# A nanobody against a Phenylobacterium thermonuclease family protein

Target sequence: MLSYKPALPGVIAAITLVGCSRGSPLFMDVPAARAPQVLVLDPDALVIDGRHVRLSNAAAPHLAPHANCWGEALAARQVRQNVQGLVAEAREVTVTPTGGTDEDNRILARVSVDGVDLGQTLLDDGLAVAPGEPRFDWCGPLGANIARVPRVSALTRSGG

Starting nanobody, numbered sequentially: QVQLVESGGGLVQAGGSLRLSCAASGRTFDLLKMGWFRQAPGKEREIVGAITGFRGRTYYADSVRGRVTISRDYAQNTVYLQMNSLKPEDTAVYYCAASDKLGGIRRFKPEQASYWGQGTQVTVSS

In silico complex, binder last:
Amino acid sequence: MLSYKPALPGVIAAITLVGCSRGSPLFMDVPAARAPQVLVLDPDALVIDGRHVRLSNAAAPHLAPHANCWGEALAARQVRQNVQGLVAEAREVTVTPTGGTDEDNRILARVSVDGVDLGQTLLDDGLAVAPGEPRFDWCGPLGANIARVPRVSALTRSGG
Amino acid sequence: QVQLVESGGGLVQAGGSLRLSCAASGRTFDLLKMGWFRQAPGKEREIVGAITGFRGRTYYADSVRGRVTISRDYAQNTVYLQMNSLKPEDTAVYYCAASDKLGGIRRFKPEQASYWGQGTQVTVSS
């Protein structure tokens, strides 16, 4: 982000001339534009600019060791990867607290990524369950079928 | 790395039914959603409907709601489009599409598809 902003011509030139023999404006630091600082810890839990947040409107499958089975753990890794990809390209991430904290003292909130609610996106794409919805069995037949898509078979077919 | 192959297109009389299939192969575990688009002559490609990889949530365009059903066979990595009460205006090339990106199934637009099939012609005659 440092190379994003042009140098301040008048100020840089004046400083450079006072600074003497290395008077190129390109040596002056331009303050970097701040990107949102987002860390995706769990598929539904993030650290956003230092605030620990859990999505209030979407519950994702659990990562190991808290997953109930291998299928759930794989689903959770896939959700986390997709959330990480989305936030990595985000220009704006906003947090709207909805009241209270979870059992780990994370702020319960709605999170918006470039104006689109993240929890709703996960719900719409079938990667999470809403509060009050019937529990989805990540370890049931659908979860097992997803977990049985083997990377080895795909590599064998494509690699020849 | 994902290949999509449509089948089941053809000629059908108005009021009839047709079932399209889309078999996916390759690195299919990364796919978040699959769906069907169609393109009539002189028109833009439009969504017909889609289904998510997990939980099997479905979405249908208003123009076909109530007349089509999307289902999925996870073991064979195949998505089906059952079309009933077909009308001449349903005549189009139908394309299977898949996406490996988050975006919400109700926002699944052609630009968000990561993979496309070659298309299958559906023709509805009076």

All structures and binding effects here are model predictions, and experiments might disagree.

## CDR1 and the target's helices

Q: The nanobody's F29 packs against target V149 and makes a backbone hydrogen bond to target Q78. What does F to H at position 29 do?

A: Predicted affinity increases, and this mutant becomes the parent, the design that further mutations build on. H29 keeps the Q78 bond and adds a backbone bond to target N145. A smaller, polar ring may settle better between these amides.

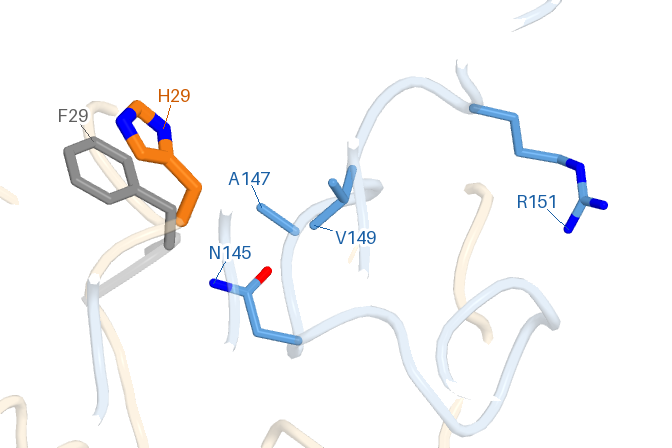
F to H at position 29 near target N145 and V149, with the old side chain gray, the new orange and target residues blue. Here and below, any dashes link polar atoms that lie close in one sampled model; the text counts only contacts that most of the models share.

Q: What about T to R at position 28, L to Q at 32, M to R at 34 and F to H at 54? The old residues respectively graze target A147 and touch L127, I146 and a patch including W138.

A: The mutant is far less likely to bind, by the model, and has no reliable pose. Making several hydrophobic contacts polar at once may be too costly.

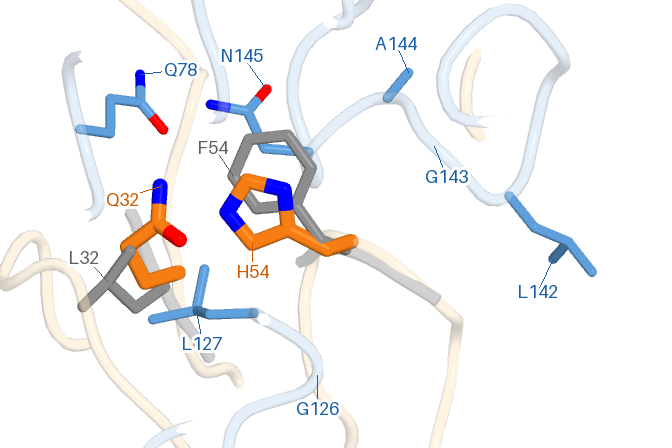
H54 and Q32 on the parent's pose, near target Q78 and L127.

Q: L32 touches target L127, while L102 in CDR3 packs against target N82, V83, L86, T121, L122, D125 and L127. Does L to I at both positions help?

A: This mutant ranks higher and becomes the parent. I32 adds target Q78 and D125, while I102 touches fewer residues but gains a backbone bond to N82. Branching nearer the backbone may improve the fit.

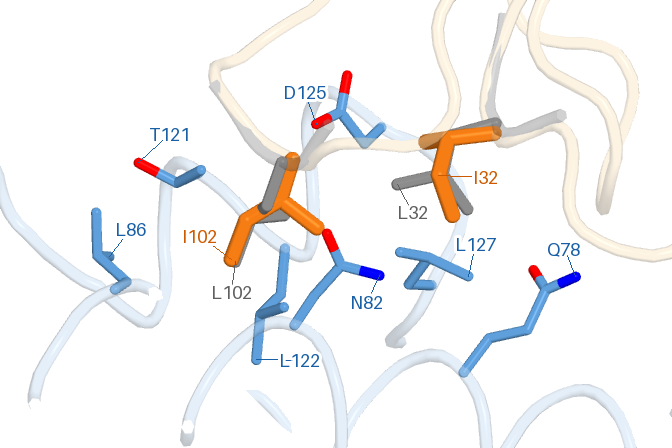
I102 and I32 near target N82, L122 and L127.

## CDR2 and CDR3 around target D125

Q: T52 rests on target D125 and G126. How does T to L at position 52 fare?

A: Predicted affinity decreases sharply, and no convincing pose emerges. Leucine is probably too bulky this close to the target's backbone.

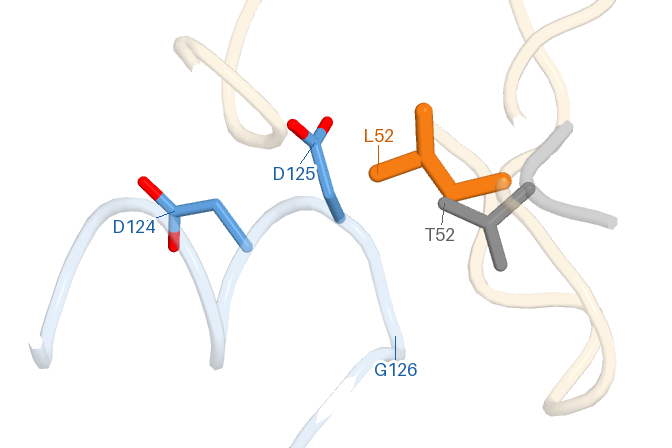
L52 on the parent's pose, beside target D125 and G126.

Q: Consider D to Q at position 30, F to Q at 54, R to Q at 57 and G to Y at 104. D30 grazes target Q78, F54 touches target W138, and R57 and G104 hydrogen-bond to target L123 and D125 respectively. What follows?

A: The mutant ranks far lower, with no dependable pose. Tyrosine may crowd the turn at D125, though no mutation is isolated.

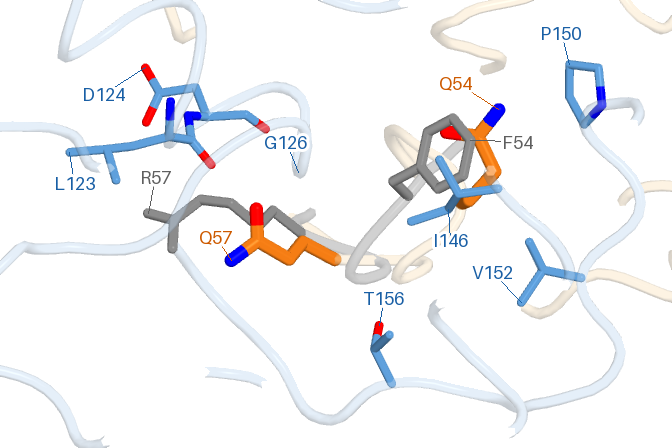
Q54 and Q57 with target L123, G126 and I146.

Q: R55 forms a salt bridge with target E133, hydrogen-bonds to A128 and L142, and packs on G126, F136 and W138. I105 packs on target D124 and bonds to D125. What do R to P at position 55 and I to V at 105 do?

A: They are expected to reduce affinity greatly. The pose shifts, and P55 keeps only G126 and F136. V105 retains its contacts, so losing arginine's polar network is the likelier cause.

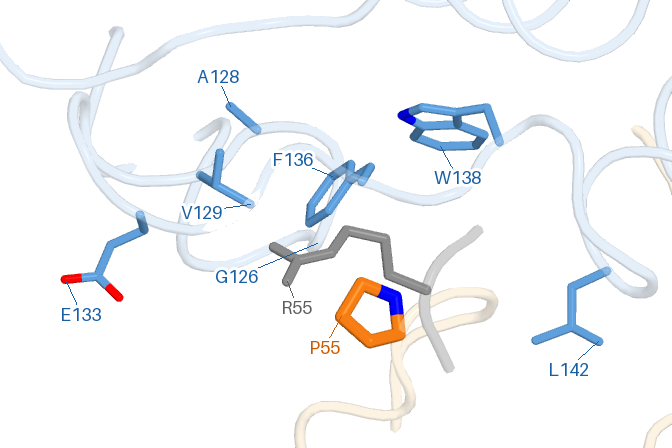
R to P at position 55, near target E133, F136 and W138.

Q: What happens with L to I at position 31, T to N at 52, R to Q at 57 and G to D at 103? The old residues contact target N145, D125, L123 and D125, respectively.

A: Binding becomes far less likely, by the model, which cannot place the nanobody reliably. One plausible cause is repulsion between the new D103 and target D125.

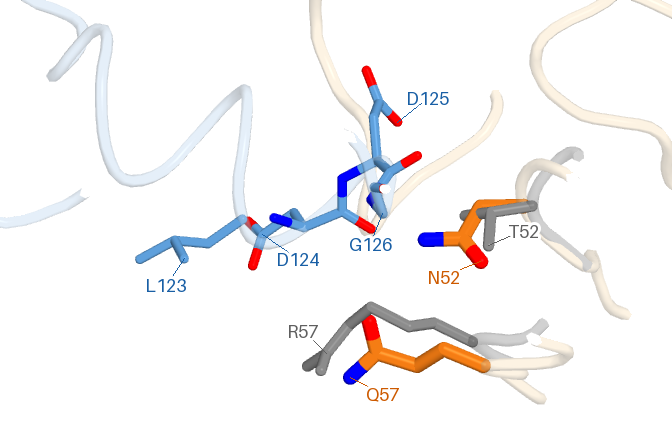
N52 and Q57 on the parent's pose, near target L123 and D125.

Q: Take D to Y at position 30, T to L at 52, R to Y at 55 and I to K at 102. These residues respectively graze target Q78 and contact D125, E133 and V83. Where does the mutant rank?

A: Far lower, without a trustworthy pose. L52 alone already had that effect, and lysine at 102 may also bury a charge.

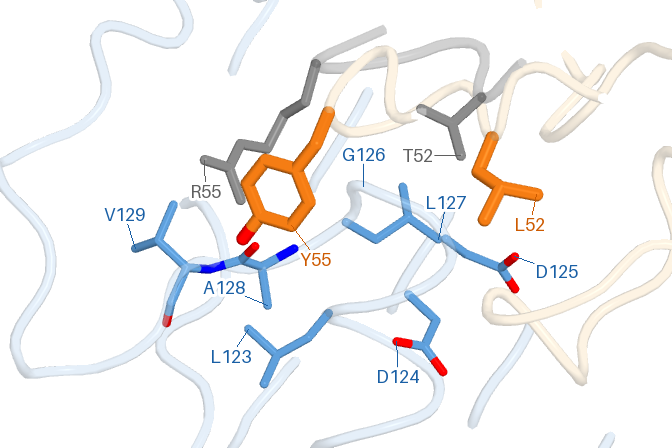
Y55 and L52 on the parent's pose, near target D125 through V129.

## Backbone bonds and side-chain shape

Q: H29 makes backbone bonds to target Q78 and N145, and G53 makes one to target I146. What about H to F at position 29 with G to N at 53?

A: Predicted affinity is about unchanged, and the parent stays. F29 loses N145 but packs on target L74, N53 makes no lasting contact, and the nanobody's D100 gains a backbone bond to target N82. Gains and losses may cancel.

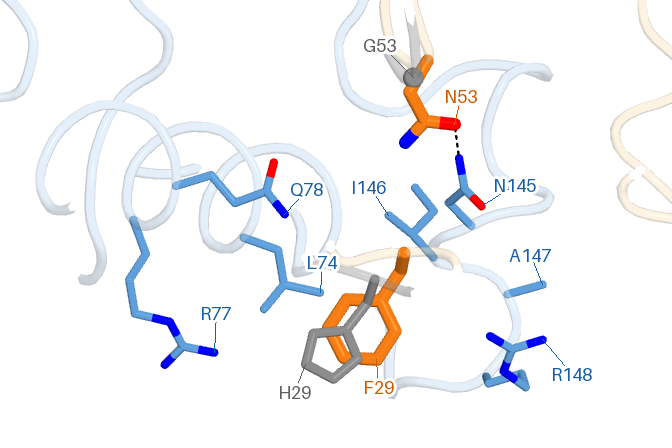
F29 and N53 near target L74, Q78 and I146.

Q: I105 lies against target D124, its backbone bonded to D125. How does I to K at position 105 affect these acidic neighbors' hold?

A: It is predicted to destabilize the complex severely, leaving no reliable pose. Opposite charge is not enough; isoleucine's shape may support the loop's backbone bonds.

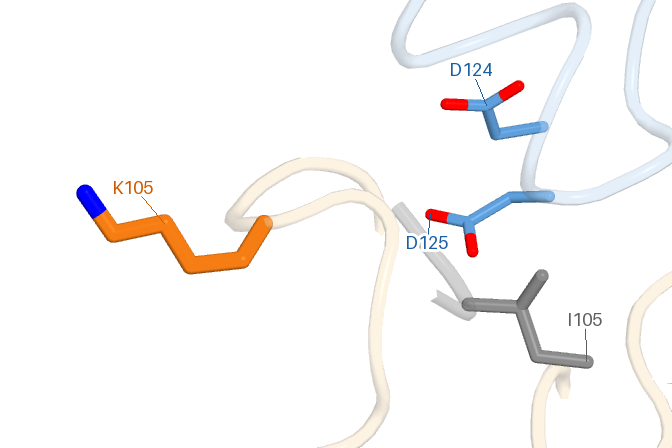
K105 on the parent's pose, beside target D124 and D125.

Q: R55 pairs with target E133, and I102 packs on target N82, V83, T121 and L122. What do R to Y at position 55 and I to V at 102 bring?

A: A large decrease in predicted affinity. In a shifted pose, Y55 packs along target G126 to V129 but lacks the salt bridge, while V102 loses V83 and L122. Either loss could matter.

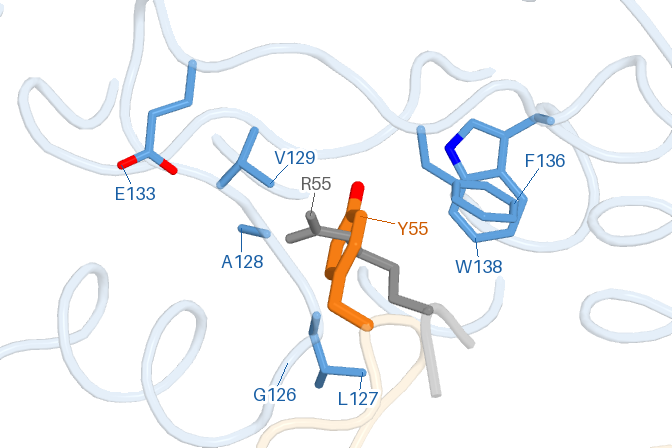
R to Y at position 55, near target V129, E133 and F136.

Q: Now try L to M at position 31, G to R at 53, G to W at 104 and I to V at 105. The old backbones bond to target N145, I146 and, for the last two, D125. What results?

A: The mutant ranks far lower and has no credible pose. Two very large side chains replacing glycines probably obstruct the close backbone approach.

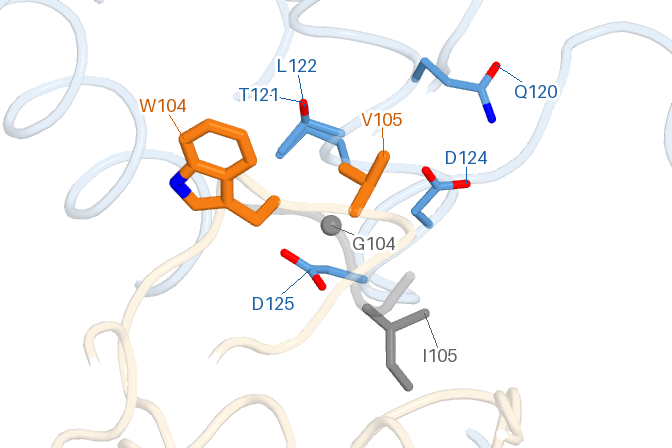
W104 and V105 on the parent's pose, near target D124 and D125.

Q: I102 nestles against target V83, T121 and L122. What if only I to L at position 102 is made?

A: Predicted affinity decreases. L102 keeps these contacts and adds target D125, but the nanobody's H29 loses both backbone bonds. Isoleucine apparently seats the whole nanobody better.

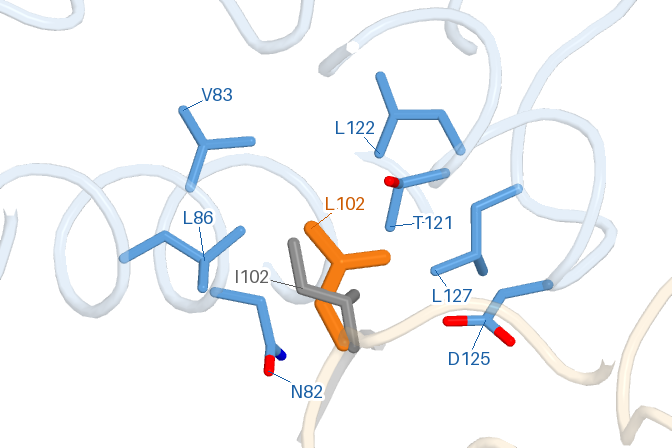
I to L at position 102, among target V83, T121 and L122.

## The CDR2 tip and neighboring loops

Q: G53 bonds to target I146, F54 packs on a patch including target L127 and W138, G56 has no lasting contact, and R57 bonds to target L123. What about G to N at position 53, F to A at 54, G to D at 56 and R to K at 57?

A: Together they are expected to enhance affinity, and this mutant becomes the parent. N53 and A54 only brush the target, D56 packs on target L142, and K57 keeps a contact with G126. The contacts do not explain the gain, but the ring at 54 is dispensable in this combination.

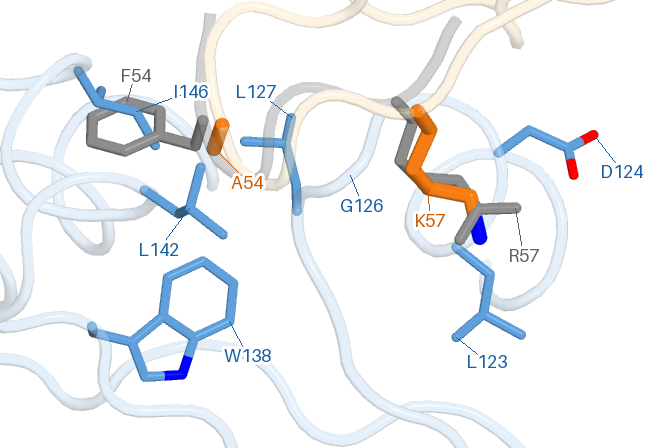
A54 and K57 near target G126, W138 and L142.

Q: T28 has no steady partner, L31 and R107 graze target Q78 and V116, and I105 contacts target D124 and D125. How do T to A at position 28, L to Y at 31, I to R at 105 and R to Y at 107 fare?

A: They are predicted to destabilize the complex strongly. The pose shifts, and although A28 and Y31 gain contacts, R105 and the nanobody's G104 lose their bonds to target D125. That loss probably outweighs the gains.

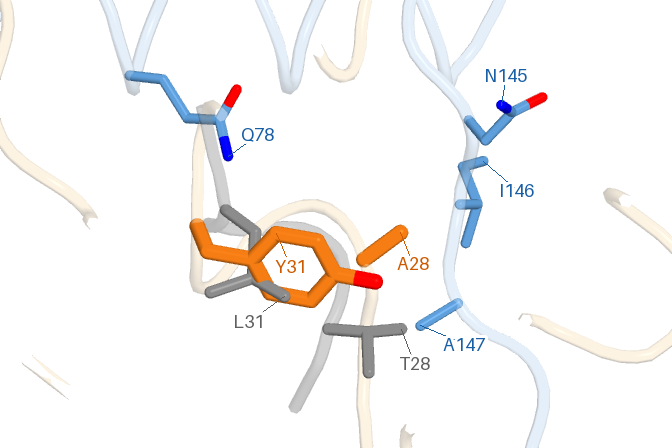
A28 and Y31 near target Q78 and I146, with the parent overlaid on the new pose.

Q: Consider D to N at position 30, R to V at 55, I to Y at 102 and G to L at 103. The old residues bond to target Q78, E133, N82 and D125, respectively. What changes?

A: The mutant is much less likely to bind, by the model. The pose moves: V55 keeps only target G126, Y102 leaves V83 and L122 for A75, Q78 and L127, and L103 loses its D125 bond. Several likely anchors go at once.

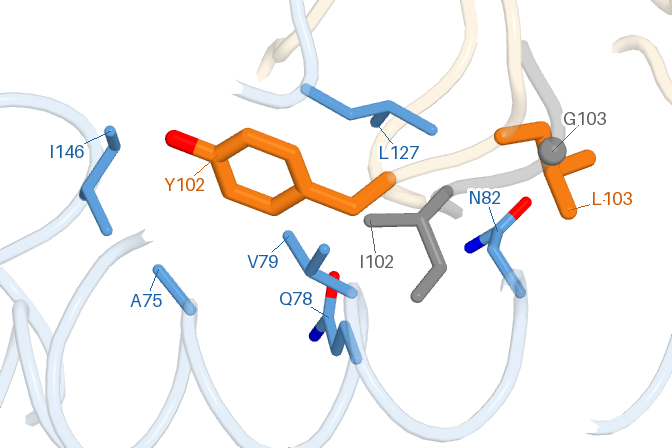
Y102 and L103 near target Q78, N82 and L127, with the parent overlaid on the new pose.

Q: H29 brushes target Q78, I146 and A147, while I32 packs on target D125 and L127. What do H to D at position 29 and I to L at 32 do?

A: The mutant ranks lower. D29 remains peripheral, L32 trades D125 for Q78, and the nanobody's K33 stops packing on target D125. Looser packing there may be responsible.

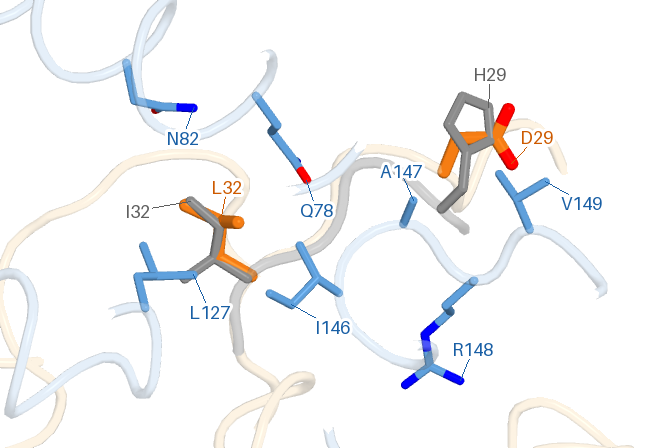
D29 and L32 near target Q78, L127 and R148.

## The whole interface

The best design carries H29, I32, N53, A54, D56, K57 and I102. It ranks far higher than the start and has a confidently predicted interface.

Final nanobody: QVQLVESGGGLVQAGGSLRLSCAASGRTHDLIKMGWFRQAPGKEREIVGAITNARDKTYYADSVRGRVTISRDYAQNTVYLQMNSLKPEDTAVYYCAASDKIGGIRRFKPEQASYWGQGTQVTVSS

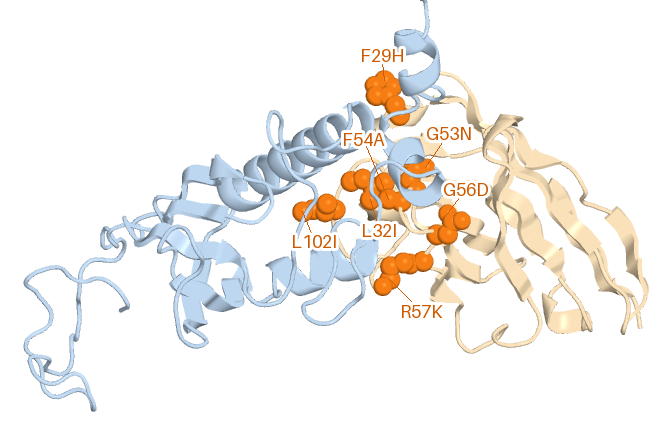
The final complex, with the target pale blue, the nanobody pale orange and side chains that differ from the start as orange spheres.

The predictions favor surrounding target D125 with a salt bridge from the nanobody's K33, packing from I32 and a compact T52, and backbone bonds from G103, G104 and I105. On one side, they favor arginine at 55, reaching target E133 and lying against F136 and W138. On the other, they favor isoleucine over leucine at 102, against target V83, L86 and L122.

They disfavor leucine at 52 and lysine at 105. Mutants replacing R55, G103 or G104 also rank far lower, though each carries other mutations too. The CDR2 tip appears more adaptable, so the predictions favor varying it while preserving the anchors.